Target, 8-oxo-dGTP diphosphatase from Gammaproteobacteria: MRIPVAVGVVFNEHGQVLVAKRLAHQHQGDCWEFPGGKIEPHENEGQALRRELFEEVGIVVTHHEAWMKVDHDYDDKSVCLIVHKITGFSGEPVGCEGQEVKWVLPSALLSLPFPMANHRIVNALQSSLTSD

Starting nanobody binder, numbered sequentially along the chain: EVQLVESGGGLVQAGGSLRLSCAASGSLFGIQVRGWYRQAPGKQRVVVASIDSDGDPLYSNSVKGRFTISRDNAKNTVYLQMNSLKPEDTAVYYCWLSFFTGREYWGQGTQVTVSS

This is the structural model for those sequences.
């Protein structure tokens, strides 16, 4: 059974997306990622998104929409990334766990190291650049 | 067209408790979420706790297990019960709310000072 993981692609008013650098001690540490985490047994996708983004980057999600799913097998676990676009939020993002966070244009994501599962998300963001 | 009135701040010794209140008035139809931010000297303003229209609370990791957000919809009031206070909780605490339209309102802030 794949572990469901909620993933938030947060857009700002300039068309940039929010990325966070994984802490060195985590699985695939020092890669960049989109904020998110495991969906808990009593949560739906939206609840998990709101909780994880609140906890990790200190924003209050106010608008989100389902976008895509990415199934991926790691050596020690299998995940399903349930990806939402977040187009409404409050607060200024900050690395609440000490991680580095930044706003990056989608085109610049290609130059950052991401876990393999996130490559599908990065590539999908390149396709949407034509709908400015 | 919305006013937020904060109360309950003050000086307290480490290990103590305070209860913040934030009463909202005005055109209150369509509140999506409300909560508390804080700003320590020289730091960014950061979220502490929120409660949505379904009554589901969220907490920053630094306050989980010590702070409790709650609301009284009849009084349009949100509360922050702060227990086991630490010097690092010293900050100006801001009440905040957001509407489904995206409109946001902020209180003027109330000082909380935790002495060791």
């Amino acid at each position: 059974m794949r572990i469901p993981v909620a993933v938030g692609v947060v857009f700002n008013e300039h068309g940039q997306v929010l990325v966070a650098k994984r802490l060195a001690h985590q699985h695939q540490g020092d890669c960049w990622e989109f904020p998110g985490g495991k969906i808990e047994p009593h949560e739906n996708e939206g609840q998990a998104l709101r909780r994880e983004l609140f906890e990790e980057v200190g924003i209050v999600v106010t608008h989100h929409e389902a976008w895509m799913k990415v199934d991926h097998d790691y050596d020690d676990k299998s995940v399903c990334l349930i990806v939402h676009k977040i187009t409404g939020f409050s607060g200024e993002p900050v690395g609440c766990e000490g991680q580095e966070v930044k706003w990056v244009l989608p085109s610049a994501l290609l130059s950052l190291p991401f876990p393999m599962a996130n490559h599908r998300i990065v590539n999908a963001l390149q396709s949407s650049l034509t709908s400015d | 067209e919305v006013q937020l009135v904060e109360s309950g701040g003050g000086l307290v010794q480490a290990g103590g408790s305070l209860r913040l209140s934030c009463a909202a008035s005005g055109s209150l139809f369509g509140i999506q979420v409300r909560g508390w931010y804080r700003q320590a000297p020289g730091k960014q303003r950061v979220v502490v706790a929120s409660i949505d229209s379904d009554g589901d609370p969220l907490y920053s990791n630094s306050v989980k297990g010590r702070f409790t957000i709650s609301r009284d919809n009849a009084k349009n009031t949100v509360y922050l019960q702060m227990n086991s206070l630490k010097p690092e909780d010293t900050a100006v605490y801001y009440c905040w709310l957001s509407f489904f339209t995206g409109r946001e309102y902020w209180g003027q802030g109330t000082q909380v000072t935790v002495s060791s």

All structures and binding outcomes described here were predicted by computation rather than measured.

## Variant 1: Leu58→Asp

Leu58, in the binder's CDR2, lay against Arg50, Arg51 and Phe54 of a target helix. There was reason to expect that Leu58→Asp would make binding much weaker, and the starting design remained the reference. No reliable complex emerged. Despite the nearby arginines, a short carboxylate probably could not replace leucine's nonpolar contact.

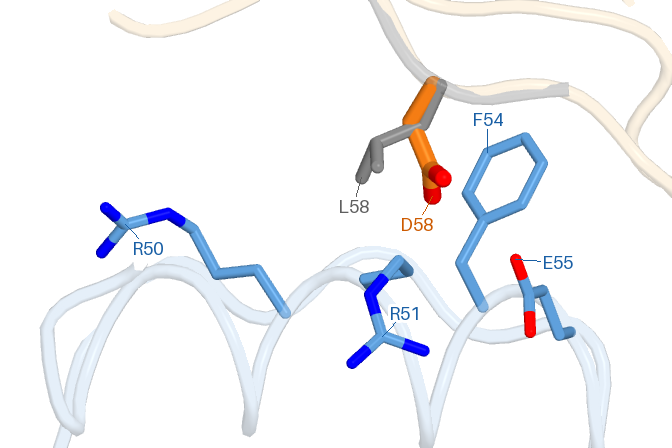
Leu58→Asp is overlaid on the earlier pose near target Arg50, Arg51, Phe54 and Glu55, with the old side chain gray, the new one orange and target residues blue. Only one of the repeated predictions is pictured each time, with dashes for its possible hydrogen bonds; the text follows the consensus of the predictions, so the two can differ.

## Variant 2: Pro57→Lys and Thr101→Ser

Neither Pro57 in the binder's CDR2 nor Thr101 in CDR3 consistently touched the target. Together, Pro57→Lys and Thr101→Ser were predicted to be highly beneficial for binding, and this variant became the reference. The new residues also lacked steady contacts, leaving the gain unexplained and attributable to neither mutation individually.

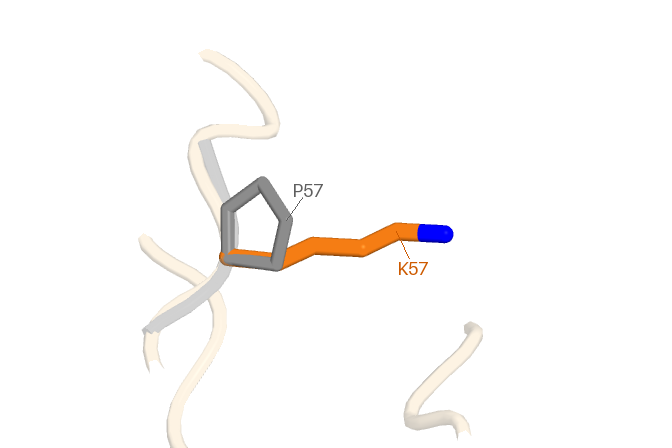
Pro57→Lys is shown with no target residue near enough to draw.

## Variant 3: Gln32→Phe

The binder's CDR1 residue Gln32 rested on target Thr62 and hydrogen-bonded to its backbone. Gln32→Phe seemed to diminish predicted affinity sharply and was discarded. The ring still touched Thr62 but could not form the hydrogen bond, suggesting that this strand needed a polar partner here.

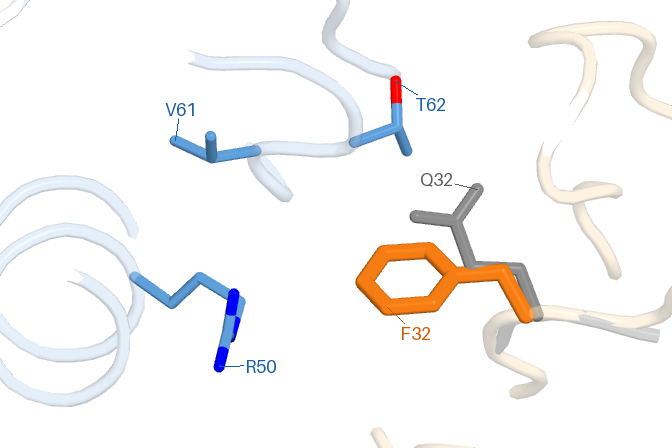
Gln32→Phe is shown with target Arg50, Val61 and Thr62.

## Variant 4: Leu58→Arg

Binder Leu58, which contacted target Arg50, Arg51 and Phe54, was mutated to arginine. The variant's computed affinity decreased greatly, so leucine was retained. The binder had no dependable placement, plausibly because a long, positive side chain fitted the nonpolar contact poorly and was repelled by the two target arginines.

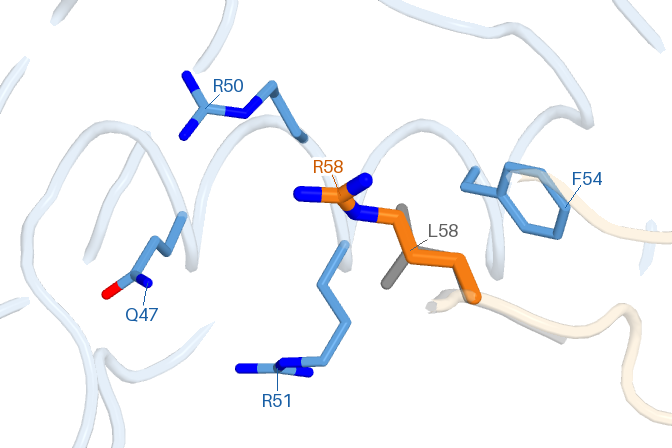
Leu58→Arg is shown with target Gln47, Arg50, Arg51 and Phe54.

## Variant 5: Leu58→Thr and Ser98→Asn

Binder Leu58 sat on the target helix, while Ser98 in CDR3 only grazed target Thr62. With Leu58→Thr and Ser98→Asn in the sequence, modelled affinity was far lower, and neither was kept. The binding geometry was unresolved. Threonine may have been too short and polar to cover target Phe54, although Asn98 could also have contributed.

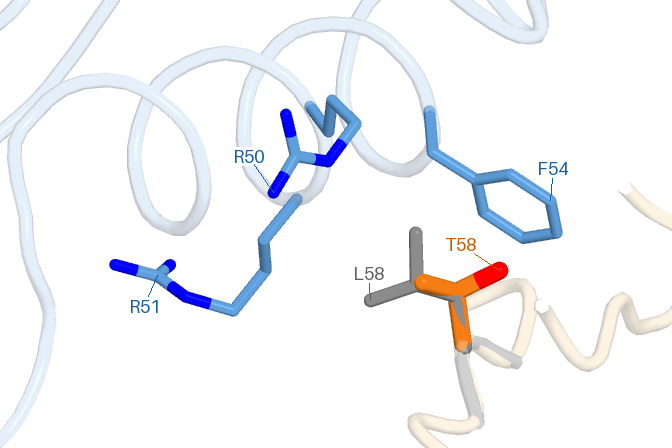
Leu58→Thr is overlaid on the earlier pose near target Arg50, Arg51 and Phe54.

## Variant 6: Ser50→Val and Tyr59→Phe

In the binder's CDR2, Ser50 brushed target Phe54, and Tyr59 brushed Phe54 and Glu55. Recognition of the target was predicted to deteriorate severely with Ser50→Val and Tyr59→Phe, and the reference stood.

Val50 packed against Phe54, which Phe59 only skimmed. Binder Tyr37 gained a hydrogen bond to the target's Ser90 backbone, and binder Asp52 a salt bridge to target Arg50. These added contacts did not explain the decline.

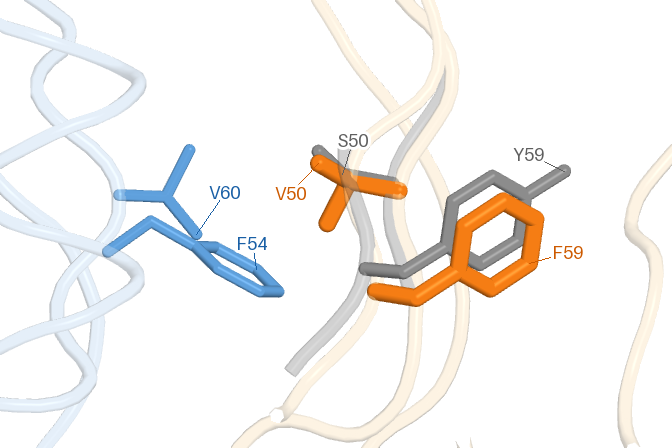
Ser50→Val and Tyr59→Phe are shown with target Phe54 and Val60.

## Variant 7: Trp96→Ile

Trp96, in the binder's CDR3, covered the target strand residues Val60 and Ser90 and hydrogen-bonded to Ser90. Trp96→Ile was expected to make binding far weaker and was rejected. No credible pose was found. Isoleucine, though hydrophobic, lacks the indole's broad face and hydrogen-bond donor, either of which may have mattered.

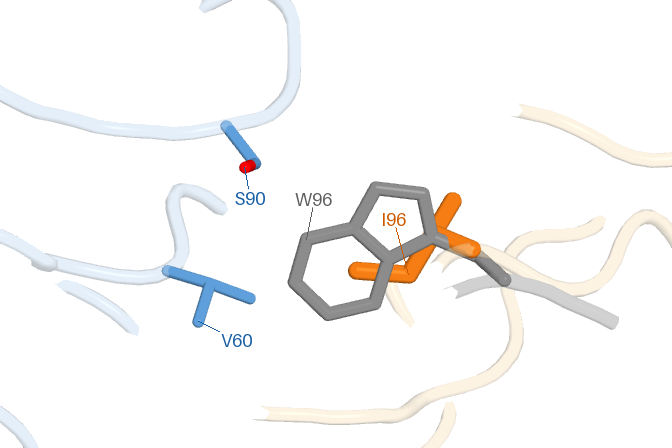
Trp96→Ile is shown with target Val60 and Ser90.

## Variant 8: Asp56→Glu

Asp56, in the binder's CDR2, hydrogen-bonded to Gln47 on the target helix. Asp56→Glu was judged likely to benefit binding, and the variant became the reference. Glu56 formed a salt bridge with target Arg50 instead, and binder framework residue Asn61 gained contact with target Glu55. The extra methylene probably brought the carboxylate within reach of the arginine.

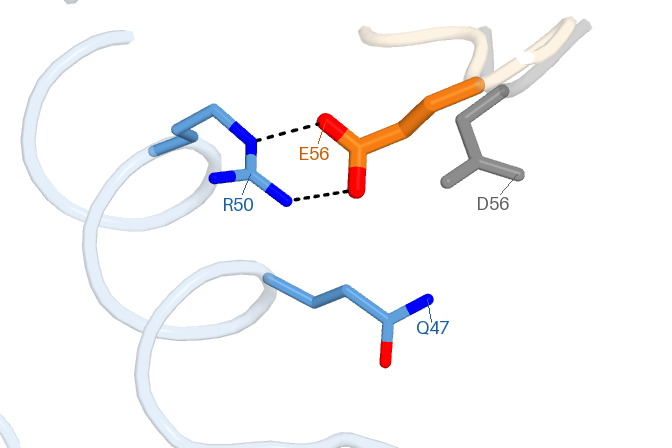
Asp56→Glu is shown with target Gln47 and Arg50.

## Variant 9: Ser98→Ile

In the new reference, binder Ser98 had no persistent target contact. Ser98→Ile seemed to enhance predicted affinity and was carried forward into the reference. Ile98 packed against target Thr62, and binder framework residue Tyr37 settled against target Gly91. The larger, nonpolar side chain presumably filled space beside the threonine that serine had left open.

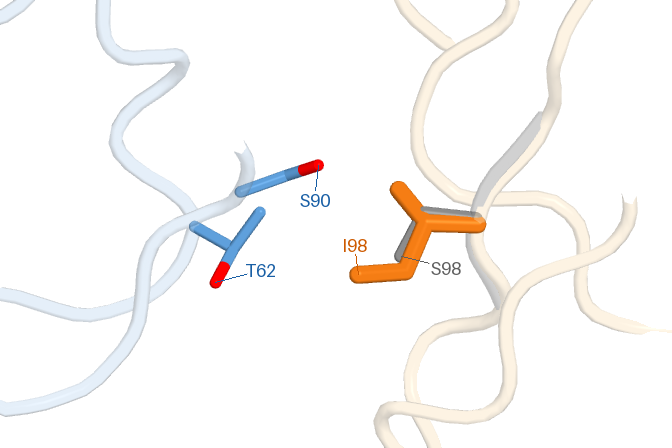
Ser98→Ile is shown with target Thr62 and Ser90.

## Variant 10: Ser50→Gly and Glu56→Val

Binder Ser50 lightly touched target Phe54, and binder Glu56 paired with target Arg50. The computed affinity of the Ser50→Gly, Glu56→Val variant decreased steeply, and both mutations were dropped.

Gly50 still grazed Phe54, while Val56 lost the salt bridge and only brushed target Gln47. Binder Asn61 gained hydrogen bonds to target Glu55 and Glu97. However, binder Gln32 lost its bond to the target's Thr62 backbone, and binder Tyr37 its contacts with target Ser90 and Gly91. These losses probably outweighed the gains, though the two mutations' effects could not be separated.

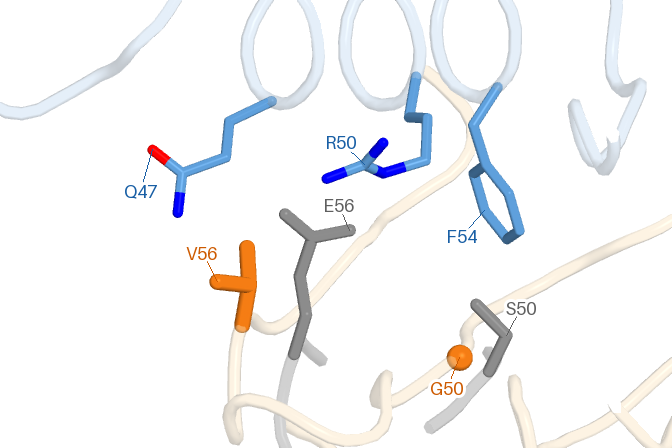
Glu56→Val and Ser50→Gly are shown with target Gln47, Arg50 and Phe54.

## Variant 11: Glu56→Ala and Tyr59→Trp

Binder Glu56 formed the salt bridge to target Arg50, whereas binder Tyr59 only skimmed target Phe54 and Glu55. Once Glu56→Ala and Tyr59→Trp were introduced, predicted affinity was lower, so the reference was unchanged. Ala56 made no lasting contact, and Trp59 remained as peripheral as tyrosine. The missing charge pair was a plausible cause, but a cost from tryptophan could not be excluded.

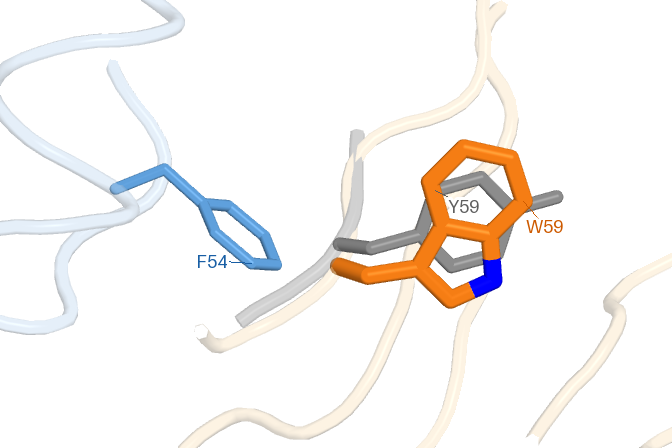
Tyr59→Trp is shown with target Phe54.

## Variant 12: Ser50→Tyr

Binder Ser50 made only marginal contact with target Phe54. Recognition was expected to deteriorate greatly with Ser50→Tyr, and serine was kept.

Tyr50 packed on target Phe54 and Val60, binder Asp52 and Asp54 formed salt bridges with target Arg50, and binder Tyr37 traded packing on target Gly91 for a hydrogen bond to its backbone. Meanwhile, binder framework residues Gln44 and Val47 lost contact with target Val94 and Gly58, respectively. The bulky ring may have pushed the framework away from these target loops.

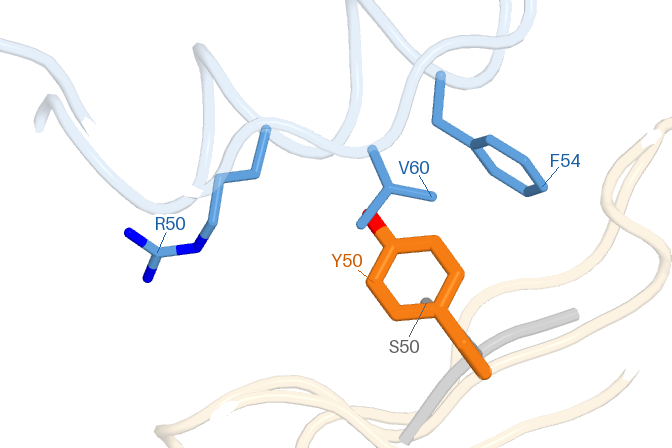
Ser50→Tyr is shown with target Arg50, Phe54 and Val60.

## Variant 13: Tyr59→His

Binder Tyr59 lay at the edge of target Phe54 and Glu55. There was reason to expect that Tyr59→His would make binding neither appreciably stronger nor weaker, and the reference kept tyrosine. His59 made the same glancing contacts, suggesting that the interface depended little on which of these rings was present.

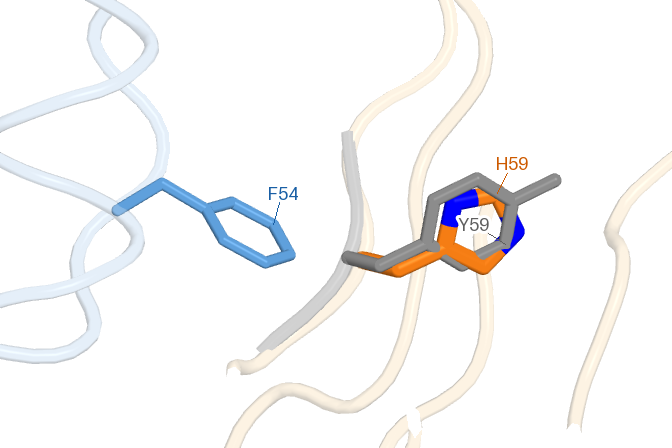
Tyr59→His is shown with target Phe54.

## Variant 14: Leu58→Phe

Binder Leu58 nestled among target Arg50, Arg51 and Phe54. Leu58→Phe was predicted to be highly detrimental to binding and was not adopted. The complex could not be modelled reliably. Because phenylalanine is also nonpolar, the result suggested that this site required leucine's size and shape as well as its hydrophobicity.

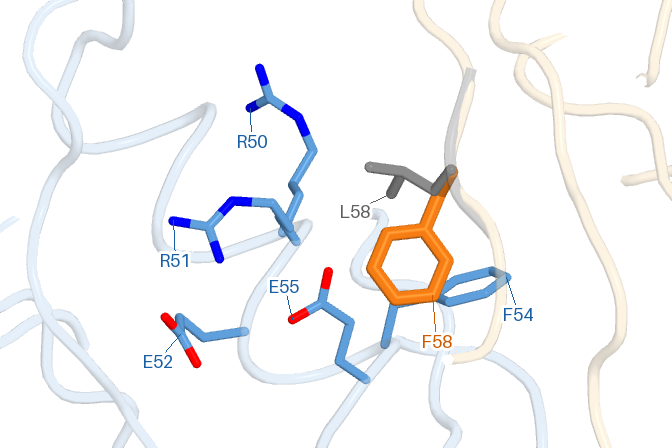
Leu58→Phe is overlaid on the earlier pose near target Arg50, Arg51, Glu52, Phe54 and Glu55.

## Variant 15: Glu104→Arg

Glu104, in the binder's CDR3, hydrogen-bonded to target Ser90. Glu104→Arg seemed to diminish computed affinity and was set aside.

Arg104 bonded to and packed on Ser90, and also hydrogen-bonded to the target's Phe89 backbone. Binder Ser50 moved closer to target Phe54. However, binder Tyr37 lost its contacts with target Ser90 and Gly91, and binder Val47 lost target Val60. The longer side chain may have gained its contacts at the framework's expense.

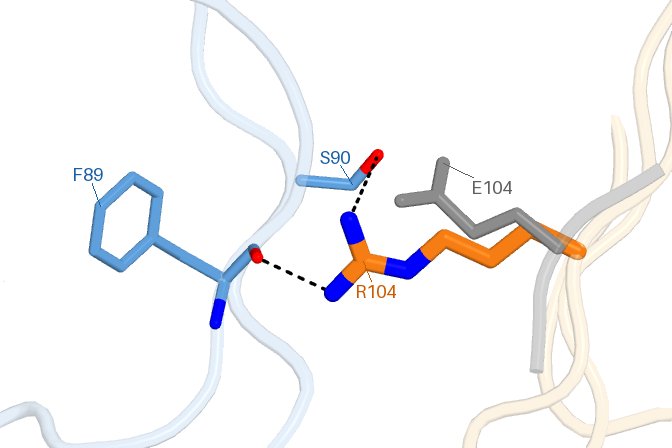
Glu104→Arg is shown with target Phe89 and Ser90.

## Variant 16: Ser50→Leu and Leu58→Val

Binder Ser50 and Leu58 both faced target Phe54, the serine loosely and the leucine closely, with further contacts to target Arg50 and Arg51. With Ser50→Leu and Leu58→Val, predicted affinity decreased greatly, and the reference was retained. No trustworthy pose resulted. Crowding at binder position 50, shorter reach at 58, or both could have been responsible.

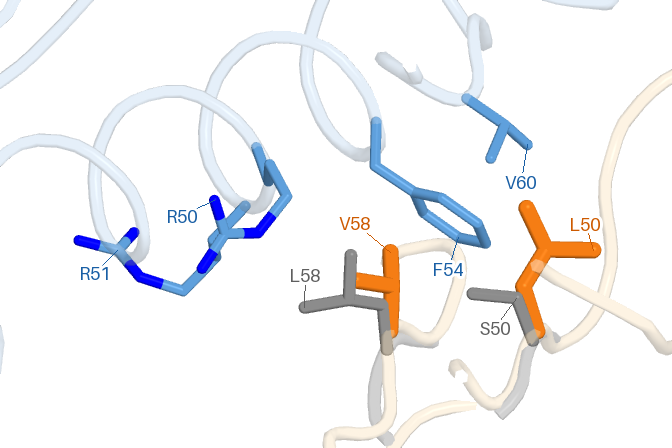
Leu58→Val and Ser50→Leu are overlaid on the earlier pose near target Arg50, Arg51, Phe54 and Val60.

## Variant 17: Phe29→Ser

Phe29, in the binder's CDR1, had no regular contact with the target. With Phe29→Ser, modelled affinity was essentially unchanged, and the mutation was not carried forward. Ser29 likewise made no steady contact, consistent with a position outside the interface.

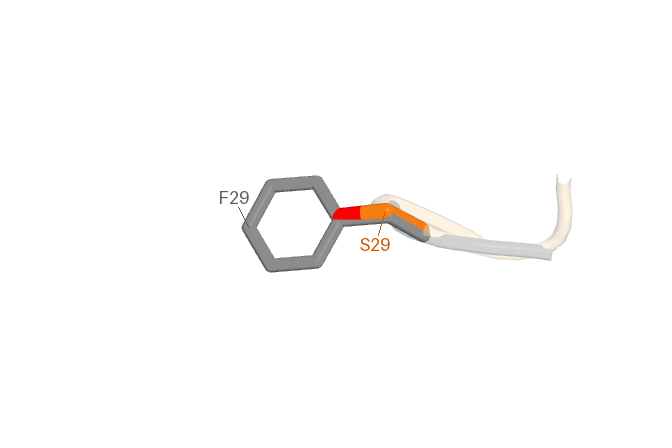
Phe29→Ser is shown with no target residue near enough to draw.

## Final design and target preferences

The best design combined Asp56→Glu, Pro57→Lys, Ser98→Ile and Thr101→Ser. Its interface was modelled with confidence, and it was predicted to bind far better than the starting nanobody.

Final sequence: EVQLVESGGGLVQAGGSLRLSCAASGSLFGIQVRGWYRQAPGKQRVVVASIDSDGEKLYSNSVKGRFTISRDNAKNTVYLQMNSLKPEDTAVYYCWLIFFSGREYWGQGTQVTVSS

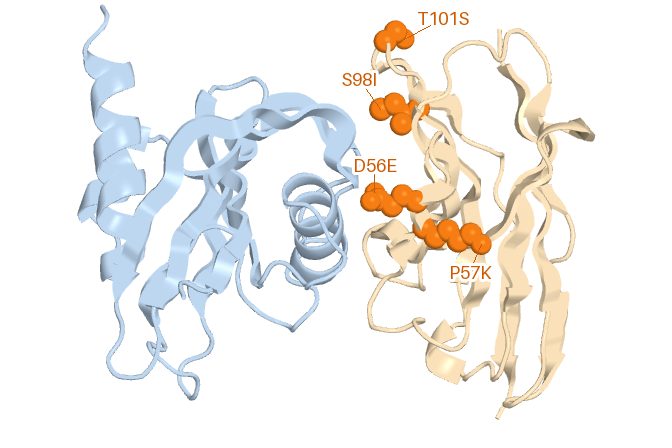
The final complex is shown with the target pale blue, the binder pale orange and side chains that differ from the start as orange spheres.

On the target helix, the predictions favored leucine at binder position 58, against Arg50, Arg51 and Phe54, and glutamate at 56, long enough to pair with Arg50. Binder Lys64 supplied the opposite charge for target Glu55.

On the target strands, they favored the large, hydrogen-bonding Trp96 over Val60 and Ser90, the polar Gln32 at the Thr62 backbone, the nonpolar Ile98 beside Thr62, and Glu104 at Ser90. Binder Val33, Tyr37, Gln44, Val47 and Asn61 completed the interface but were not mutated. Lys57 and Ser101 were favored as a pair, for reasons the contacts did not reveal.

The predictions argued against replacing binder Leu58 or Ser50, although position 50 was tested alone only with tyrosine. They also disfavored phenylalanine at 32, isoleucine at 96, arginine at 104 and the paired mutations that removed the charge at 56. Histidine at 59 and serine at 29 were tolerated. New local contacts brought no predicted benefit when existing framework contacts were lost alongside them.